Editing a minibinder against Death-on-curing protein

The target is Death-on-curing protein: MTDQVDYLDLDDVLACARAALGRPPQVRDWGLIASALARPRASALGNEAYPDVVTKAAALLSSLITNRALVDGNKRTALVATRLFLGLNGVPVVASDDEKFDLVLDIAEGRLRSAAEVADRLRPLTRSARQRPVAVP

The starting binder is: MTIKEALEKALKMPGEEAIVFLMDVMAELGIPSEGFVERYKELRERRRNANPPSDPEEARRFAEYRVEQFPLKPRLIVEWVKELNGDQ

This is the structural model for those sequences.
């Protein structure tokens, strides 16, 4: 199921940051962007650490917020990038501004620490993806 | 909110914010978004396929270059939605 995931790359994150800031972002640490982008693909003992799209999105969101790779705009960039990731993978967000703000703030202030905790908050804010045909192997 | 009201709002949003906003609205309204998503993916693929410069200093700025060479203008995004909904 997850071998067809459309992952974000550096260009996507920089485009989201430019959108969030209205100007090109100032990057504090390029390695921290790379770390956040790698996290949804992370594996342990031959198994994906984040096996479904929403859990992958939770890992991305929390890493972009807490790694603080940009001089500014990390929270807003993280939210735009995560919504983009979910939408590209057929799992759009349907949530109020307050729900999105509260989630981001809870992550930034350390009240949600694990990807699993973030995923539990994020999943009810997503619509079920429309049933897509499973790709013929 | 109607799709027309959403398009008017999207004209005031920068790039990828307009994209995610309209994806959310289409999902809420039950409007098929596959064509819209494919249009965005085509622009993104053009960015990804631009050849990187060989000079290390230029390569460091390459990601900013790719975003600047393939901008998301608000009118383009709105035109994608209008074409896909047949509202020409």
């Amino acid at each position: 199921m997850t071998d067809q995931v459309d992952y974000l790359d550096l260009d996507d994150v920089l485009a989201c940051a430019r959108a969030a800031l209205g100007r090109p972002p100032q990057v504090r640490d390029w390695g921290l962007i790379a770390s956040a982008l790698a996290r949804p693909r992370a594996s342990a003992l031959g198994n994906e650490a984040y096996p479904d799209v929403v859990t992958k999105a939770a890992a991305l969101l929390s890493s972009l917020i807490t790694n603080r790779a940009l001089v500014d705009g990390n929270k807003r960039t993280a939210l735009v990038a995560t919504r983009l990731f979910l939408g590209l993978n057929g799992v759009p967000v349907v949530a109020s501004d307050d729900e999105k703000f509260d989630l981001v703030l809870d992550i930034a202030e350390g009240r949600l620490r694990s990807a699993a905790e973030v995923a539990d908050r994020l999943r009810p804010l997503t619509r079920s993806a429309r049933q897509r045909p499973v790709a013929v192997p | 909110m109607t799709i027309k009201e959403a398009l008017e709002k999207a004209l005031k949003m920068p790039g990828e914010e307009a994209i995610v906003f309209l994806m959310d609205v289409m999902a809420e309204l039950g409007i098929p978004s596959e064509g819209f998503v494919e249009r965005y993916k085509e622009l993104r693929e053009r960015r990804r396929n631009a050849n990187p410069p060989s000079d290390p200093e230029e390569a460091r700025r390459f990601a900013e270059y790719r975003v600047e060479q393939f901008p998301l203008k608000p009118r383009l995004i709105v035109e994608w939605v209008k074409e896909l909904n047949g509202d020409q």

All structures and binding changes here are computed predictions, not laboratory measurements.

1. Is the S33T/R47M variant predicted to gain or lose affinity for the target? It gains, and becomes the parent sequence. Both positions lie in the binder's helix 3. R47 only grazes target D11 and A15, and M47, S33 and T33 have no lasting contact. Elsewhere, binder K41 settles against target D6, binder E68 trades its salt bridge with target R18 for contact with P24, and binder E16 leaves target C16. These shifts do not clearly explain the gain.

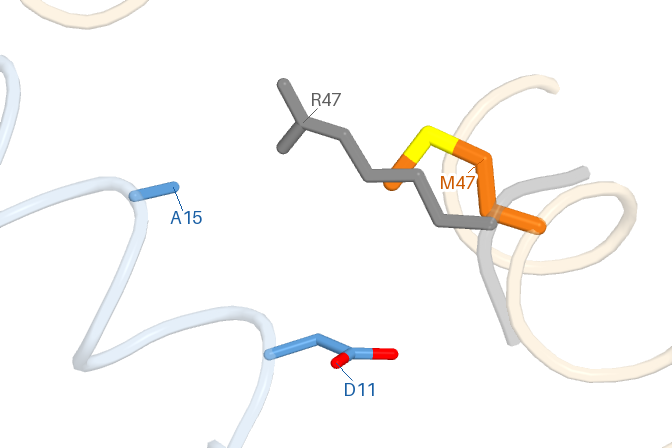
R47M is shown with the old side chain in gray, the new one in orange, and target D11 and A15 in blue. Dashes in these pictures mark polar contacts in a single prediction; some don't hold up in repeat predictions, and the text doesn't count them.

2. In your view, does F21R/R60V make the binder stick better? No, predicted binding worsens, and the edits are dropped. In helix 2, F21 just brushes target R83, and arginine there brings two positive charges together. In helix 4, V60 touches target L10 and W30 as R60 does, but binder E64 loses W30. Repulsion is a plausible cause, though this round cannot separate the edits.

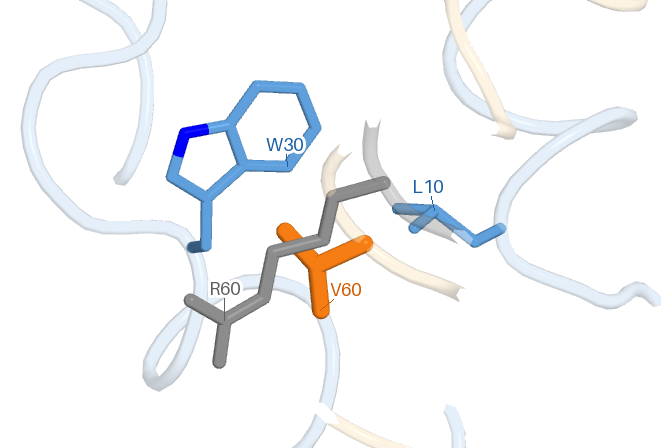
R60V is shown beside target L10 and W30.

3. Which way does predicted affinity move with D24E/S54K? Upward, so both edits join the parent sequence. In helix 2, D24 already forms a salt bridge with target R83. Glutamate, one methylene longer, keeps the bridge and also rests against target R83 and V93. Binder A63 picks up target D11 and L14, while binder Y40 loses target L84. Loop position 54 makes no stable contact either way, so the added reach at 24 is the likelier explanation.

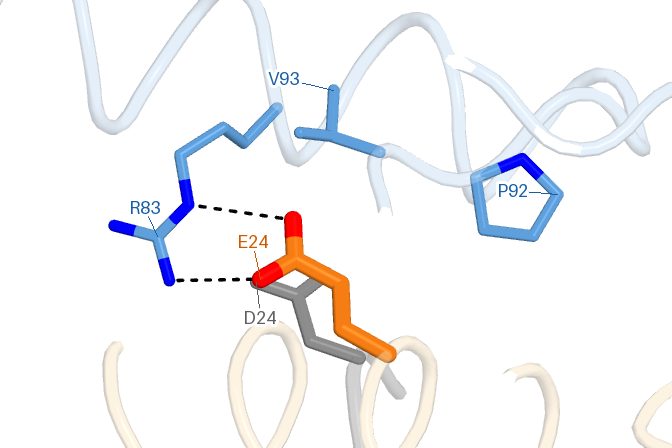
D24E is shown with target R83, P92 and V93.

4. After Y40F/R66K, does modelled binding go down? No, it stays about level, and the parent sequence stands. Without its hydroxyl, the helix 3 ring at 40 still touches target L88 and adds L84. In helix 4, lysine preserves the salt bridge from position 66 to target D11, though binder A63 slips away from target D11 and L14. Both edits conserve the side chain's basic chemistry, which may be why the pair is tolerated.

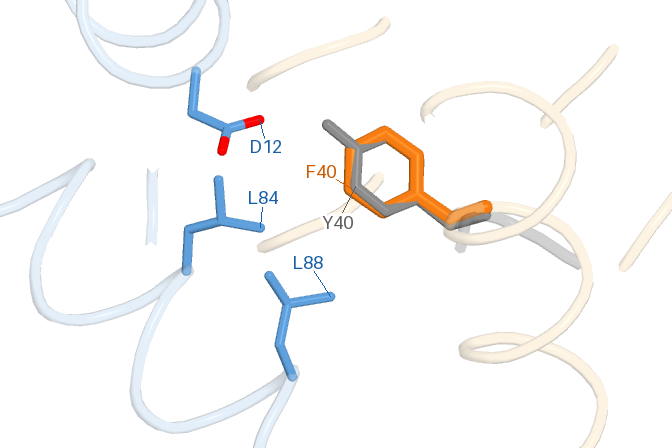
Y40F is shown with target D12, L84 and L88.

5. The E24I/R66H variant and the parent sequence bind about equally: true or false? False; the variant is predicted to bind far worse and is discarded. In the parent sequence, E24 pairs with target R83 and R66 with target D11. Isoleucine has no charge and histidine is mostly neutral, so both salt bridges are probably lost. The variant cannot be placed reliably on the target, leaving its contacts unknown.

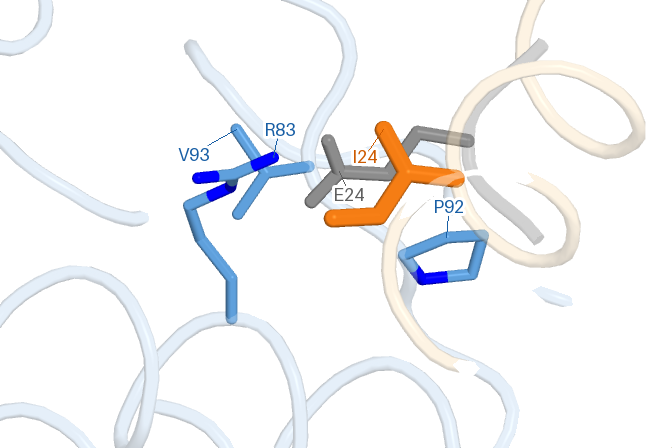
E24I, overlaid on the parent sequence's pose, is shown with target R83, P92 and V93.

6. Does E28Y/E68R gain or lose affinity? It gains predicted affinity, and both edits are carried forward. In helix 2, tyrosine keeps the contact of E28 with target V94 and adds a backbone hydrogen bond to target R127. In helix 4, E68 hardly reaches target R18, whereas R68 lies against target P24. Binder E16 and E17 replace P14 against target A19, binder Y40 regains target L84, and binder A63 loses target L14. Either edit could be responsible.

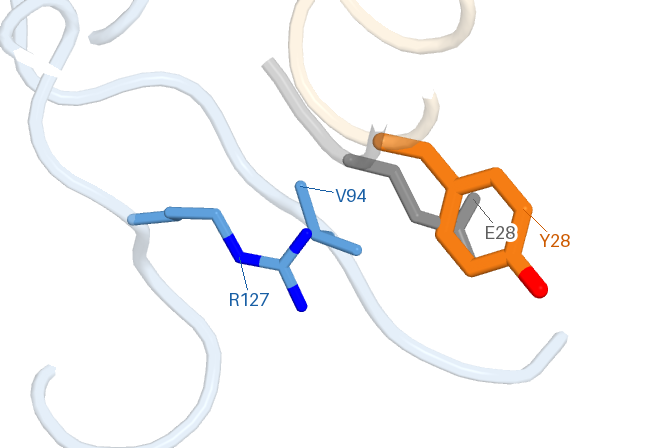
E28Y is shown beside target V94 and R127.

7. Would you expect Y28Q/V67A to tighten the binder's hold? No, computed binding weakens, so neither edit is kept. Q28 still touches target V94 but lacks the hydrogen bond to R127. In helix 4, V67 nestles among target L14, R18 and P25, while alanine retains only the backbone hydrogen bond to R18. Losing that nonpolar packing seems a likely cost, although the edits are not tested apart.

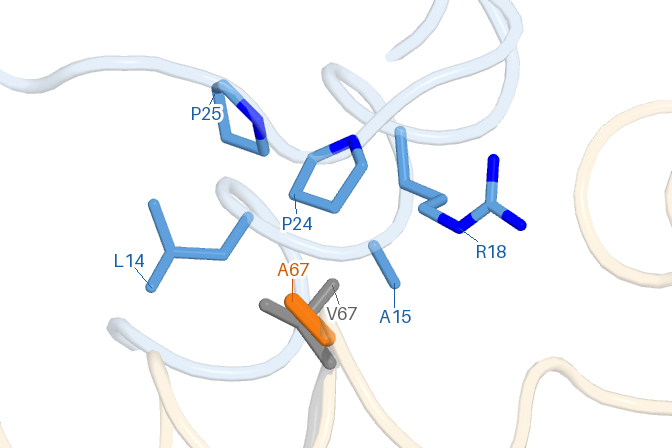
V67A is shown among target L14, A15, R18, P24 and P25.

8. In which direction does R44Y/R66K take affinity? Steeply downward in the prediction, and the parent sequence stays. From helix 3, R44 forms salt bridges with target D6 and D12 and a hydrogen bond to the backbone of target Y7, while R66 pairs with target D11. The variant has no dependable bound structure. Since R66K is tolerated in round 4, suspicion falls on R44Y, which offers a neutral ring to an acidic patch.

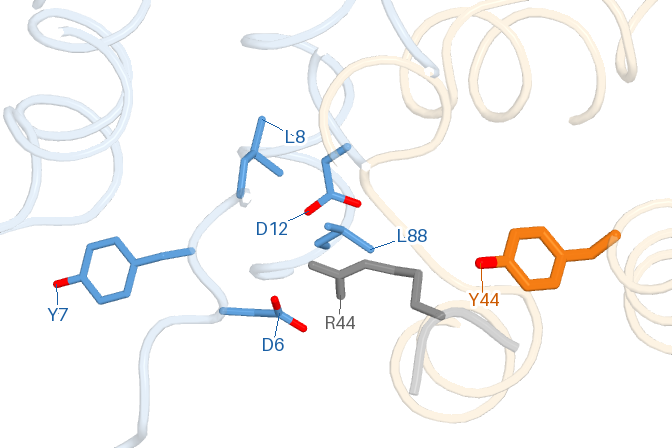
R44Y, superimposed on the parent sequence's pose, is shown with target D6, Y7 and D12.

9. Does binding fall after V20W/K41I? Yes, predicted binding falls sharply, and the pair is set aside. V20 in helix 2 sits against target R83 and L84. K41 in helix 3 touches target D6 and L88, with a salt bridge to the first and a hydrogen bond to the backbone of the second. Tryptophan may be too bulky, and an isoleucine side chain can make neither polar link, but no trustworthy complex emerges to show which matters.

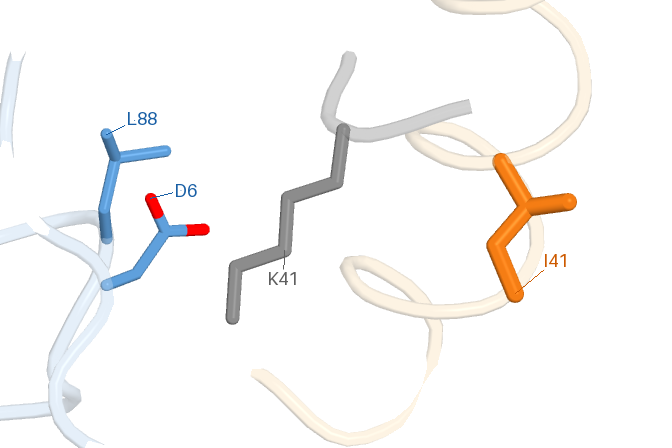
K41I, laid onto the parent sequence's pose, is shown with target D6 and L88.

10. True or false: I31N/A63N leaves binding about where it is? False; modelled binding is much weaker, and the edits are rejected. A63 in helix 4 lies against target L10 and D11, where a larger, polar asparagine may not fit. Loop residue I31 has no persistent target contact, though replacing it could disturb the binder's own fold. The variant's placement is too uncertain to check either idea.

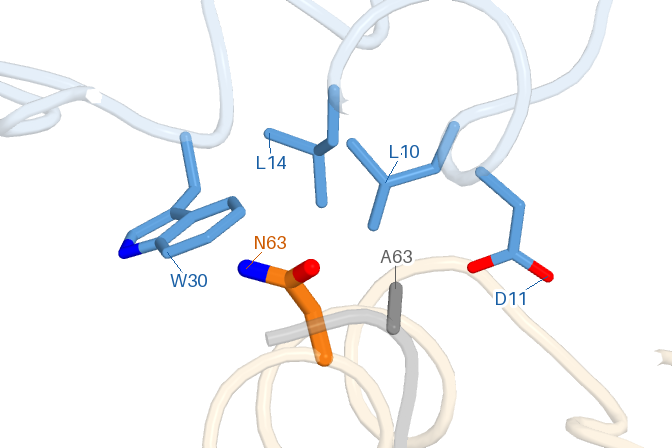
A63N is shown with target L10, D11, L14 and W30.

11. Is affinity gained or lost with V20I/Y28H? Neither; predicted affinity is essentially unchanged, and the parent sequence is retained. I20 meets target R83 and L84 just as valine does, suggesting room for one more carbon. H28 stays against target V94 without the backbone hydrogen bond to R127, so that bond may be dispensable, unless the edits offset each other.

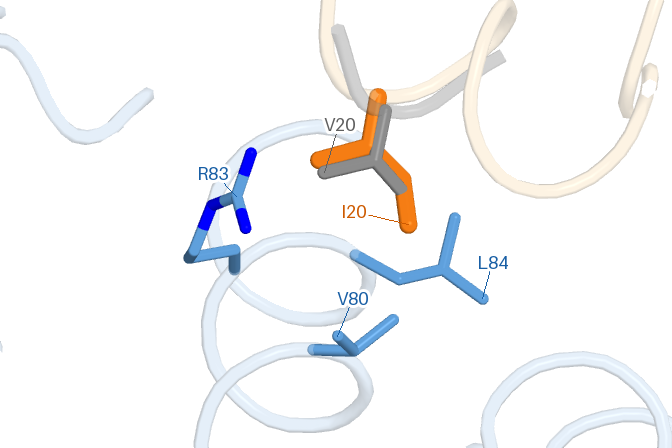
V20I is shown with target V80, R83 and L84.

12. What do you think: does P32H/A63V help the binder stick? No, it is predicted to bind far worse and goes no further. Loop residue P32 has no regular contact with the target, whereas A63 touches target L10 and D11. No reliable arrangement is found for the variant. As in round 10, a large loss accompanies a bigger residue at 63, suggesting a tight space, though each round includes a loop edit too.

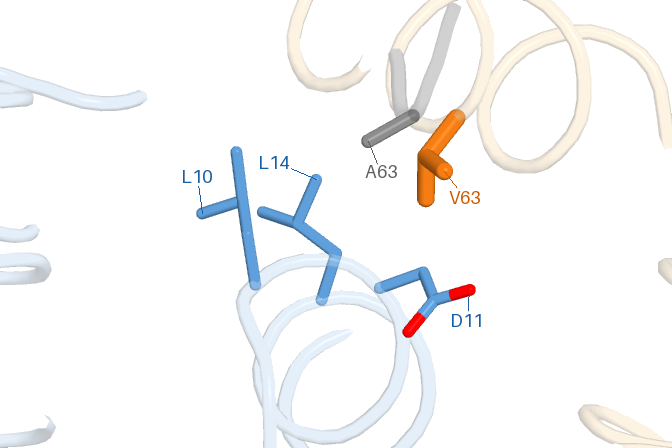
A63V is shown beside target L10, D11 and L14.

13. Where does computed affinity go with E17D/Y40F? Down, so the parent sequence remains. E17 in helix 2 leans on target A19, while the shorter aspartate only skims A19 and V80. Binder P14 also replaces E16 against target A19. F40 keeps the contacts of tyrosine with target L84 and L88 and is tolerated in round 4, which makes E17D the more probable cause.

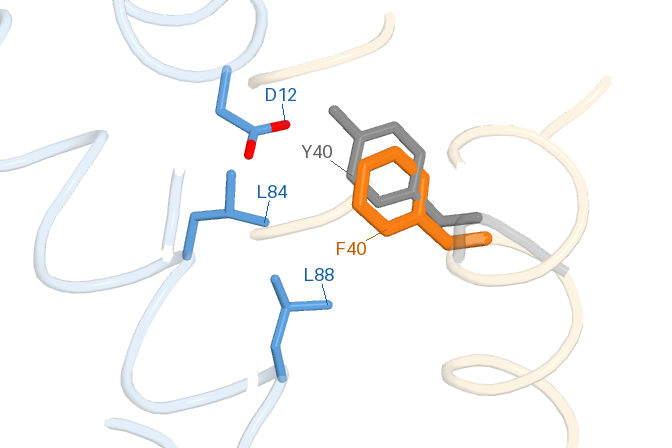
Y40F is shown near target D12, L84 and L88.

14. Does V20A/P71A lower binding? Yes, predicted binding drops, and both edits are left behind. A20 still touches target R83 but no longer reaches L84. Loop residue P71 rests on target R18, which A71 scarcely meets. Other contacts rearrange, with binder M23 taking up target L84 and binder A63 leaving target D11. Both edits remove nonpolar surface, and either could account for the loss.

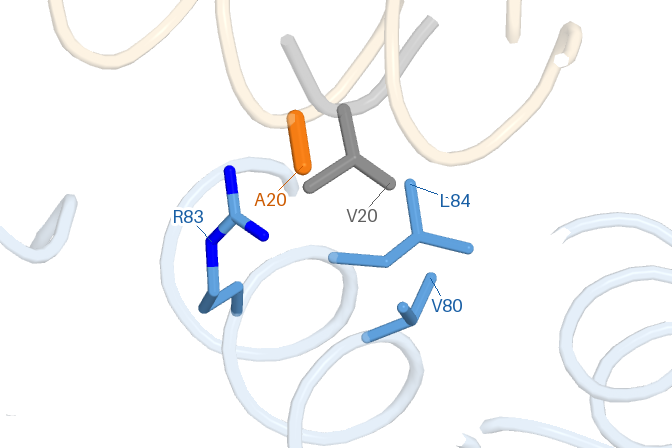
V20A is shown with target V80, R83 and L84.

15. Suppose we claim that E17V/E24F binds about as well as the parent sequence: is that true? It is false; predicted binding is far weaker, and the variant is dropped. V17 touches target A19 as glutamate does. F24, however, gives up the salt bridge to target R83 and the packing against R83 and V93, touching V94 instead. Together with round 5, this suggests that the acid at 24 matters, though neither round changes it alone.

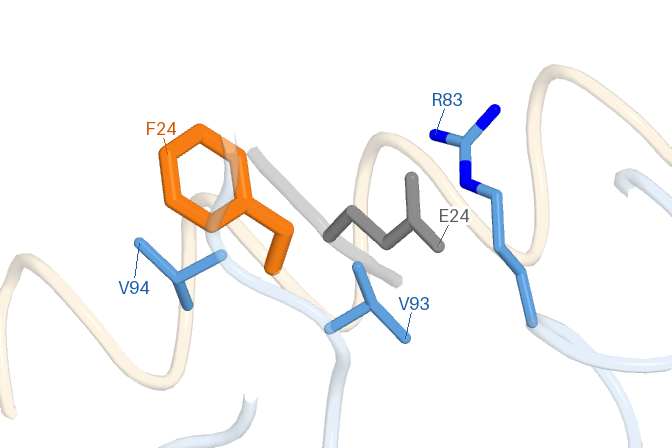
E24F is shown with target R83, V93 and V94.

16. Would you say Y28D/P71Y gains or loses affinity? Neither; modelled affinity holds roughly steady, and the edits are not adopted. D28 keeps target V94 and exchanges the backbone hydrogen bond to R127 for a salt bridge. Y71 lies on target R18 as proline does, and binder F70 adds a backbone hydrogen bond there. Binder P14 replaces E16 and E17 at target A19, and binder R44 loses its bond to target Y7, so gains and losses may cancel.

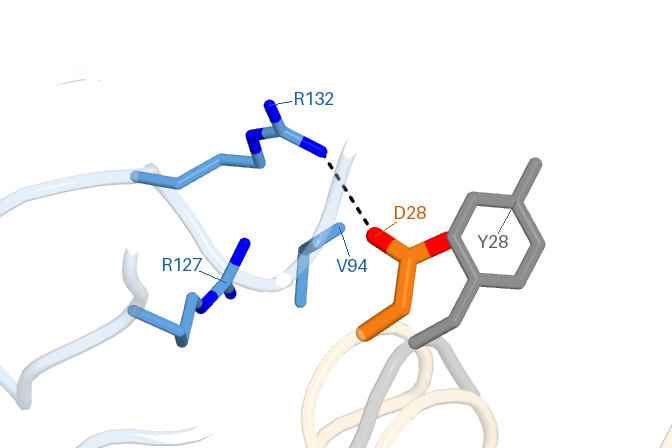
Y28D is shown with target V94, R127 and R132.

17. Do you expect P32S/V37F to improve the binder's grip? No, predicted binding is much worse, and the parent sequence is kept. Neither P32 nor S32 holds a target contact. In helix 3, V37 touches target L88, and phenylalanine touches both G87 and L88. The contacts alone do not explain the loss; the ring may crowd the interface, or the loop may need the rigid proline that is also replaced in round 12.

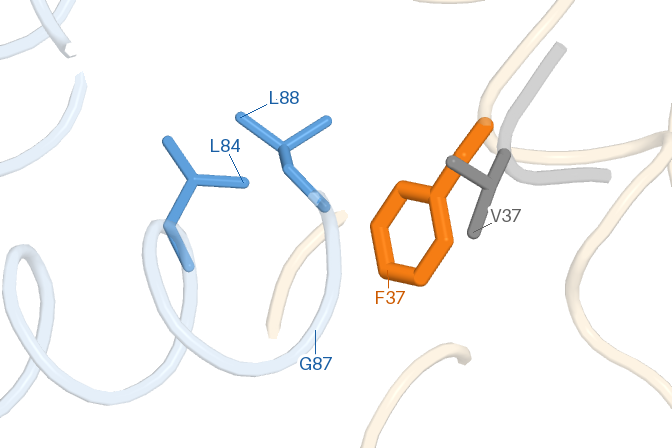
V37F is shown with target L84, G87 and L88.

The best design comes from round 6, carries S33T/R47M/D24E/S54K/E28Y/E68R, and is predicted to bind far better than the starting binder.

Its sequence is: MTIKEALEKALKMPGEEAIVFLMEVMAYLGIPTEGFVERYKELRERMRNANPPKDPEEARRFAEYRVRQFPLKPRLIVEWVKELNGDQ

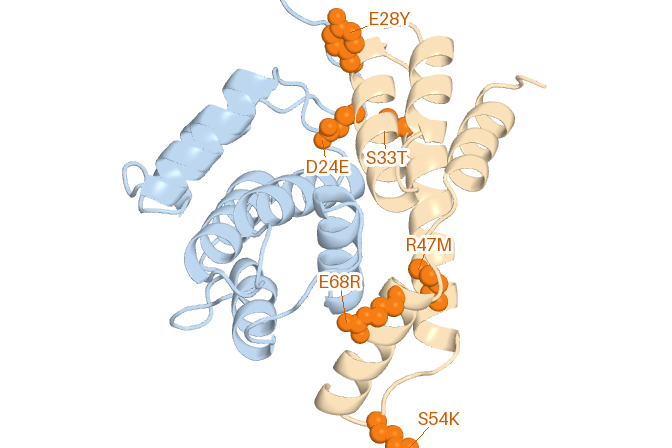
The final complex is shown with the target in pale blue, the binder in pale orange, and side chains that differ from the start as orange spheres.

What, then, does this target want from a binder? The predictions favor complementary charges around closely fitted nonpolar contacts. On the binder's helix 3, positive K41, R44 and R48 meet the target's acidic D6, D9 and D12. On helix 4, arginine or lysine at 66 pairs with target D11. On helix 2, glutamate at 24 pairs with target R83 and reaches V93.

For packing, the predictions favor valine or isoleucine at 20 against target R83 and L84, valine at 37 and an aromatic ring at 40 against target L88, a small alanine at 63 by target L10, and valine at 67 among target L14, R18 and P25. Binder position 28, on target V94, appears more permissive, accepting tyrosine, histidine or aspartate, and either proline or tyrosine at 71 can cover target R18.

They argue against removing the binder's charges at 24, 41 or 44, placing a positive charge beside target R83, enlarging 37 or 63, putting tryptophan at 20, shortening 17, 20, 67 or 71, and possibly disturbing the loop at 31 and 32. Because every round changes two residues, each of these preferences remains an inference.